Q: The target is a DinB-like domain-containing protein from Deinococcus.

Its sequence, possibly one domain of the protein, is: MTASHAPAPRVLVLAELRRELRAWQAMNTQAERLHLTEARMQNAWTWRELLAHLTAWQEVTLARLRAAPDGAGLTYPAWAGGQNPDGQDLNAVNARIQAAARGQSWPQSHAAWERGFAEVLERAQTLSEDDLARPRDWLDGYTLLDVLRGTLTHHREEHRLGAQRWLDSQAGRTRAAER

The starting design, a 74-residue minibinder, is: MRYNRRQEMFFSILRRELPERAEEYRRIFLEGSDEEALEAVKEIAAGLSPERLPALAAFYRNLMIQREKARAAR

Backbone model:
């Protein structure tokens, strides 16, 4: 009987997060090159506002990771009233996030996003497989692995495909206009 | 119902533990009736690893709160 050689969950989620970081770095570069960081996408957000949105939710992930593994010192972001935002009115929360980000330049939003993603990876690397796998009362029965997968899903499944499609459509329009 | 980060975290559990039905359950929770959602919860509870049952309970509680808020806003 052959045993599975699938990577351990920690190894897999870290690899997936690193790949996602590289994909977003490439898209951010494309948006910069095409001068699209302040152009409005179909959902009325700019690219800058999209990164500010991602960064704000990274702060929730970071609050949990900084409290790992036992929940000591858990402090949710001020924009969430210091409380777990996952149970709050998402429209109201996202509106507060967008309002708070309105004064930021693209370099500020981009740097905040990149620093936040890097800290997620840095802190996740310090956690053992057992630390990541254990269901925790202070996470409502979720694991820290679930927390990392949530950040991955938010970037990859929720936002990246649409954001990349939009960038590709803009690049195609630029080429057509040059002809 | 818009993207809900806590809900998507729970759906990730379903995709790993109950992959054959995970997307159907997600559709039921996002679009189905209260009766369909309760029946899905019972089916999921029978199939999940016992240590995940607190997450299922928290998910269902949150889902019903969000549905109630959505009805009250009309």
């Amino acid at each position: 009987m052959t045993a599975s050689h699938a990577p351990a969950p920690r190894v897999l989620v870290l690899a997936e997060l690193r790949r996602e970081l590289r994909a977003w770095q490439a898209m951010n570069t494309q948006a910069e090159r095409l001068h699209l960081t302040e152009a409005r996408m179909q959902n009325a957000w700019t690219w800058r506002e999209l990164l500010a949105h991602l960064t704000a939710w990274q702060e929730v992930t970071l609050a949990r990771l900084r409290a790992a593994p036992d929940g000591a010192g858990l402090t949710y972001p001020a924009w969430a009233g210091g409380q777990n935002p996952d149970g709050q009115d998402l429209n109201a929360v996202n509106a507060r996030i967008q309002a708070a980000a309105r004064g930021q330049s693209w370099p500020q939003s981009h740097a905040a996003w990149e620093r936040g993603f890097a800290e997620v990876l840095e802190r996740a690397q310090t956690l053992s497989e057992d630390d990541l796998a254990r269901p925790r009362d202070w996470l409502d029965g979720y694991t820290l692995l679930d927390v990392l997968r949530g950040t991955l899903t938010h970037h990859r499944e929720e936002h990246r495909l649409g954001a990349q499609r939009w960038l590709d459509s803009q690049a195609g329009r630029t080429r057509a206009a040059e002809r | 119902m818009r993207y809900n980060r806590r809900q998507e975290m729970f759906f990730s559990i379903l995709r790993r533990e109950l992959p054959e039905r995970a997307e159907e359950y997600r559709r039921i929770f996002l679009e189905g009736s209260d009766e369909e959602a309760l029946e899905a919860v019972k089916e999921i509870a029978a199939g999940l690893s016992p240590e995940r049952l607190p997450a299922l309970a928290a998910f269902y509680r949150n889902l019903m709160i969000q549905r109630e808020k959505a009805r009250a806003a009309r």

Where does it sit on the target?

A: It lies across helices and loops, with binder helices 1 and 4 meeting around target Y142 and D146. Nearby, the target offers aromatic W57, acidic D86, D140 and E158, and basic R64 and R149. All structures and binding effects here are computed, not measured.

Q: Trial 1 is E8->H, in binder helix 1. What happens?

A: Predicted affinity rises, and this becomes the parent, the best design so far. E8 has no stable contact, whereas histidine rests against target G150, T153, H154 and E158 and hydrogen bonds to E158. A hydrogen bond donor probably suits that acidic neighbour better than another acid does.

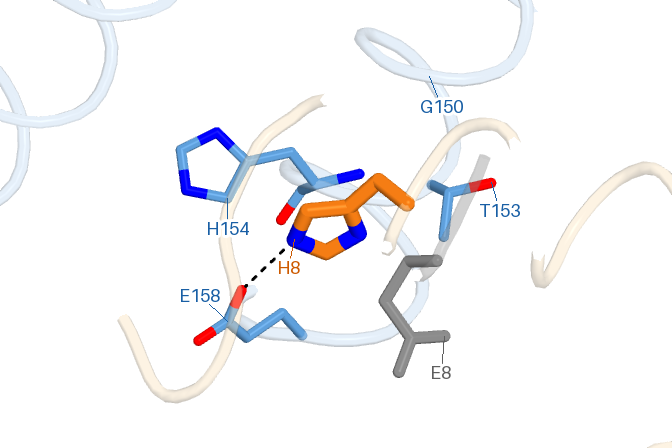
E8->H with target G150, T153, H154 and E158; close-ups show the old side chain gray, the new one orange and target residues blue. Only one of the repeated predictions is pictured each time, with dashes for its possible hydrogen bonds; the text follows the consensus of the predictions, so the two can differ.

Q: What about trial 2, R6->F, in the same helix?

A: It is predicted to weaken binding, so R6 stays. Phenylalanine still meets target D86 and Y142 but loses the salt bridge to D140, suggesting that this charge pair matters.

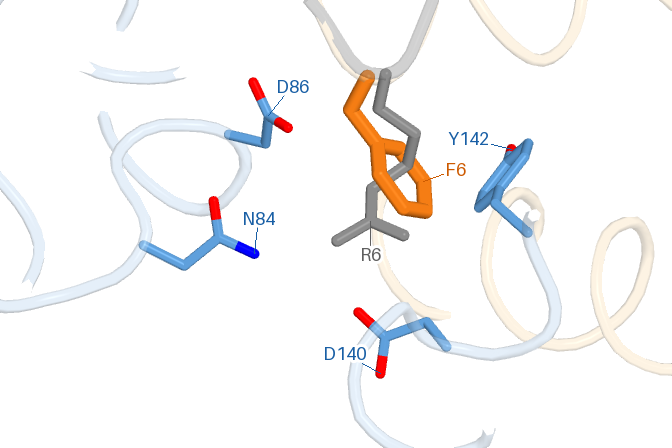
R6->F with target N84, D86, D140 and Y142.

Q: How does I13->A, further along helix 1, fare in trial 3?

A: Predicted affinity falls sharply, and I13 is retained. Isoleucine lies against target Y142 and D146, while the alanine variant cannot be placed reliably. A methyl group is probably too small to supply that packing.

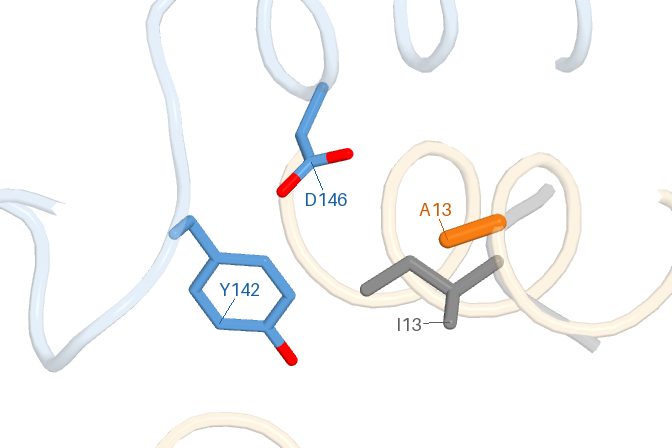
I13->A laid onto the parent's pose, with target Y142 and D146.

Q: And trial 4, M9->A, one turn earlier?

A: This is predicted to impair binding and is dropped. Methionine reaches target Y142, D146 and V147; alanine reaches only Y142. The binder shifts, gaining contacts around target D86 while its M1 loses others. The long side chain seems to help seat the helix.

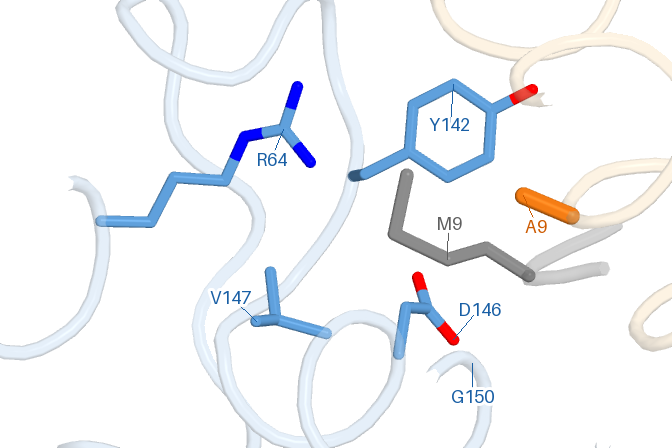
M9->A with target R64, Y142, D146, V147 and G150.

Q: Trial 5 puts R2->W in the binder's opening loop. What follows?

A: The variant is predicted to bind more weakly, so the parent stands. R2 makes a backbone hydrogen bond to target E158, whereas tryptophan only grazes N91, N94 and E158. Binder M1 also loses its packing, and a new salt bridge from binder R26 to target E158 apparently cannot compensate.

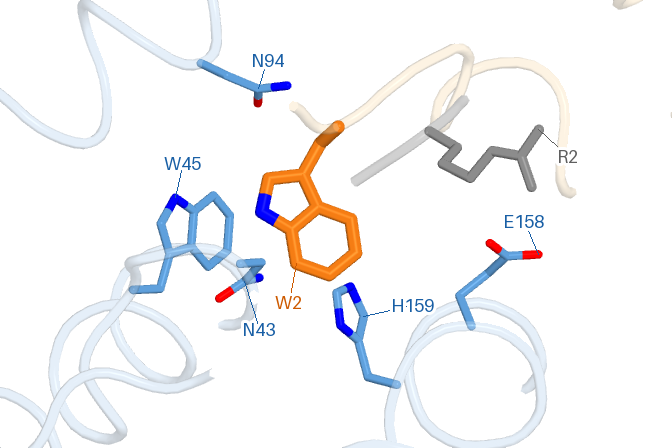
R2->W with target N43, W45, N94, E158 and H159.

Q: What does R5->F, in helix 1, do in trial 6?

A: It is predicted to strengthen binding and is carried forward. Arginine's hydrogen bonds to target W57, G150 and H154 disappear, but the ring keeps the packing there and adds T151. R5 sits near target R64 in the starting design, so relief of charge repulsion is a plausible reason.

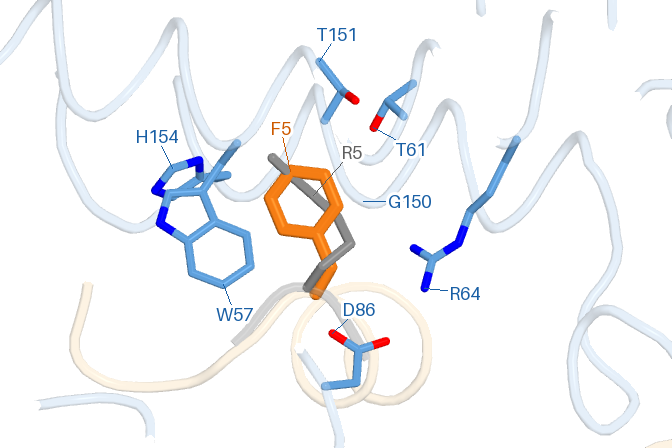
R5->F with target W57, R64, G150, T151 and H154.

Q: Trial 7 combines E51->D + P54->R in helix 4. How does the pair do?

A: Together they are predicted to improve binding, and both enter the parent. P54 hardly reaches the target, but arginine lies along its D137, D140 and G141, making a salt bridge with D137 and a hydrogen bond to that residue's backbone. The shorter acid at 51 has less contact with target P135. A positive charge plausibly suits this acidic loop, though neither mutation is tested alone.

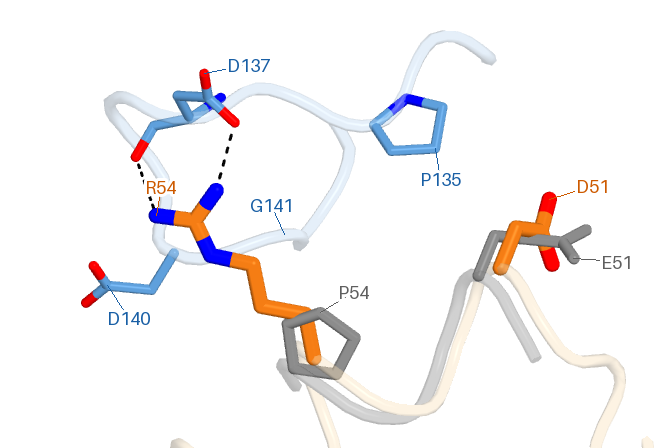
E51->D + P54->R with target P135, D137, D140 and G141.

Q: Back in helix 1, what comes of trial 8, F10->W?

A: The mutation is predicted to be harmful, so F10 remains. Phenylalanine sits against target Y142, which tryptophan only brushes. The larger ring may fit this space poorly.

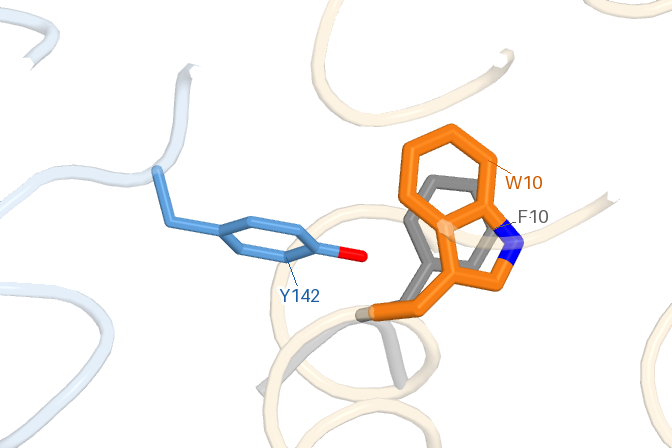
F10->W with target Y142.

Q: Trial 9 revisits position 5 with F5->D. What is the result?

A: Predicted affinity rises, making this the parent. Aspartate gives up the ring's contacts with target G150, T151 and H154, keeps W57 and the backbone hydrogen bond to D86, and forms a salt bridge with R64. Binder R6 and R15 also gain hydrogen bonds, while H8 loses one. The progression from positive to neutral to negative suggests that complementing target R64 matters more here than bulk.

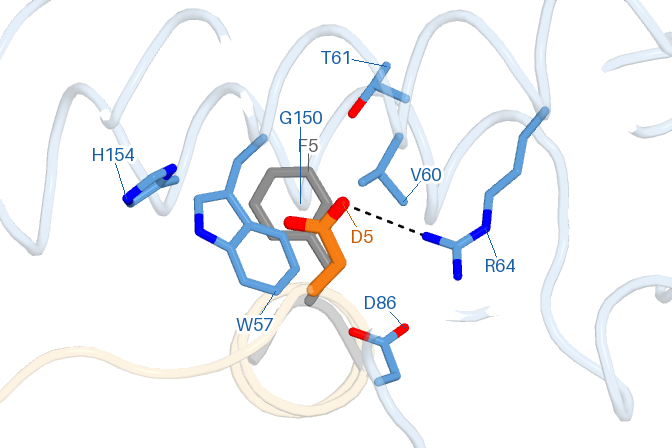
F5->D with target W57, R64, D86, G150 and H154.

Q: And R16->K, also in helix 1, in trial 10?

A: It is predicted to be harmless but no help, so the parent keeps R16. Either side chain rests against target R149, leaving like charges close together.

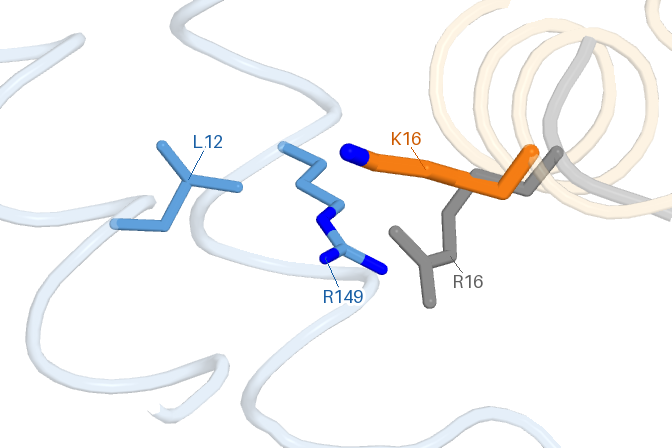
R16->K with target L12 and R149.

Q: Trial 11 is A55->D, in helix 4. What happens?

A: It is predicted to weaken binding greatly and is discarded. Alanine nestles against target Y142 and makes a backbone hydrogen bond to it; the variant has no dependable pose. A larger, charged group may be hard to accommodate near target D140 and D146.

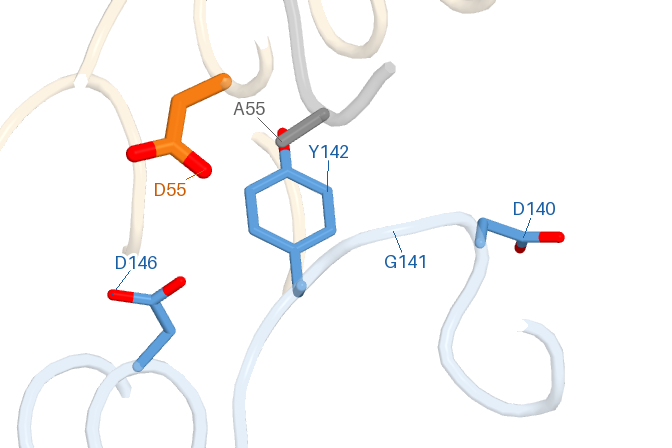
A55->D with target D140, G141, Y142 and D146.

Q: What about trial 12, S12->I, in helix 1?

A: Predicted affinity falls steeply, so S12 stays. Isoleucine keeps serine's contact with target R149 and adds T153, yet hydrogen bonds vanish from binder R2 and H8 to target E158, and from binder R15 to target T153. The branched side chain may disturb its neighbours, costing more than its extra packing earns.

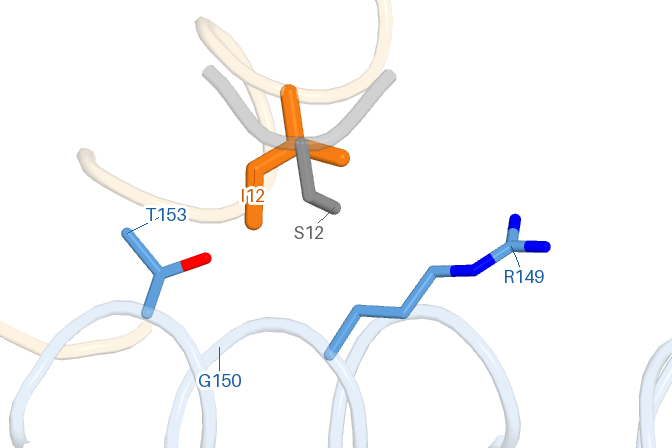
S12->I with target R149, G150 and T153.

Q: How does A55->Y fare in trial 13?

A: This variant is predicted to bind far more weakly, and A55 is kept. Alanine's fit against target Y142 gives way to an uncertain placement. With both an acid and an aromatic disfavored, lack of room is the likeliest shared cause.

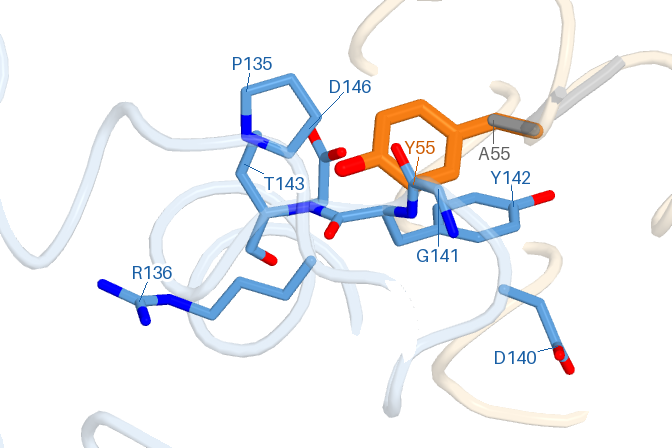
A55->Y laid onto the parent's pose, with target P135, G141, Y142, T143 and D146.

Q: Trial 14 makes D51->N in helix 4. What does that do?

A: Predicted binding is about the same, and D51 stays. Aspartate touches target P135 in the current parent, while asparagine only skims it. Neither that contact nor the charge appears important.

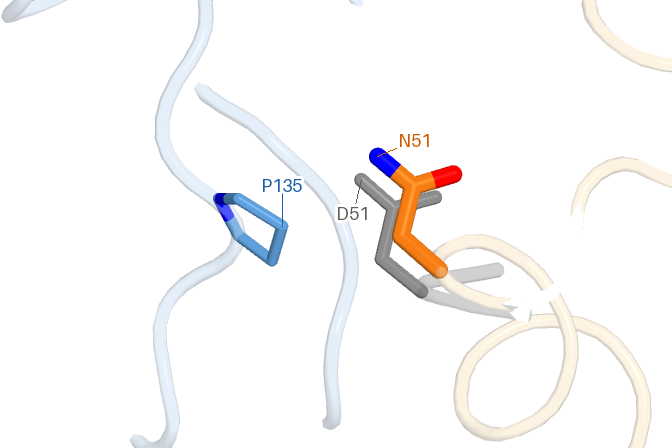
D51->N with target P135.

Q: And trial 15, R2->K, in the opening loop?

A: Predicted affinity holds roughly level, leaving the parent unchanged. Lysine preserves the backbone hydrogen bond to target E158. A flexible, positive side chain may let the loop sit as before, where tryptophan does not.

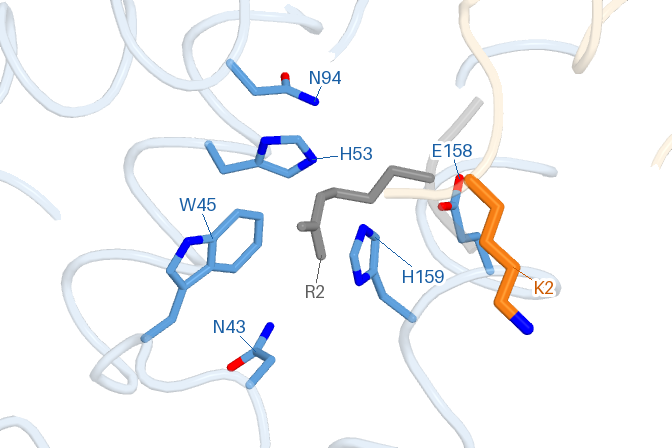
R2->K with target N43, W45, H53, N94, E158 and H159.

Q: Trial 16 pairs H8->F + R52->E, in helices 1 and 4. What follows?

A: The pair is predicted to impair binding severely, and neither is kept. Phenylalanine packs much as histidine does but cannot hydrogen bond to target E158. Glutamate loses R52's salt bridge to target D146 and finds no lasting partner. Either loss could be responsible, and the trial cannot separate them.

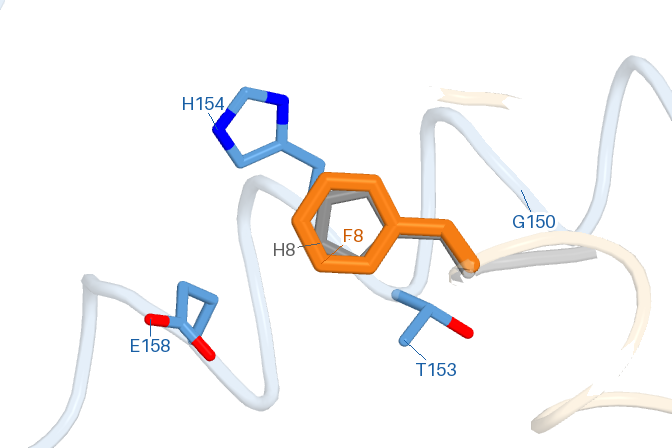
H8->F with target G150, T153, H154 and E158.

Q: Which design is best overall?

A: The parent from trial 9, carrying R5->D + E8->H + E51->D + P54->R. It is predicted to bind far more tightly than the start, with a confidently modelled interface.

Its sequence is: MRYNDRQHMFFSILRRELPERAEEYRRIFLEGSDEEALEAVKEIAAGLSPDRLRALAAFYRNLMIQREKARAAR

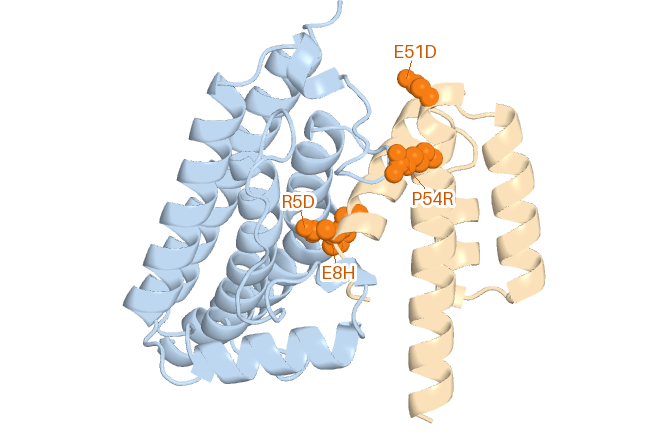
The final complex, target pale blue and binder pale orange, with side chains that differ from the start as orange spheres.

Q: What does this target want from a binder?

A: The predictions favor a closely fitted hydrophobic cluster around target Y142: the binder's long M9, aromatic F10, branched I13 and small A55. Around it they favor polar partners, with an acid at binder position 5 for target R64, histidine at 8 for target E158, and arginine at 6 for target D140. Arginines at 52 and 54, facing target D146 and D137, also look useful, though that evidence comes from paired mutations.

Binder positions 2, 16 and 51 appear to tolerate conservative swaps. The predictions argue against trimming 9 or 13 to alanine, putting tryptophan at 2 or 10, and adding bulk at 12 or 55.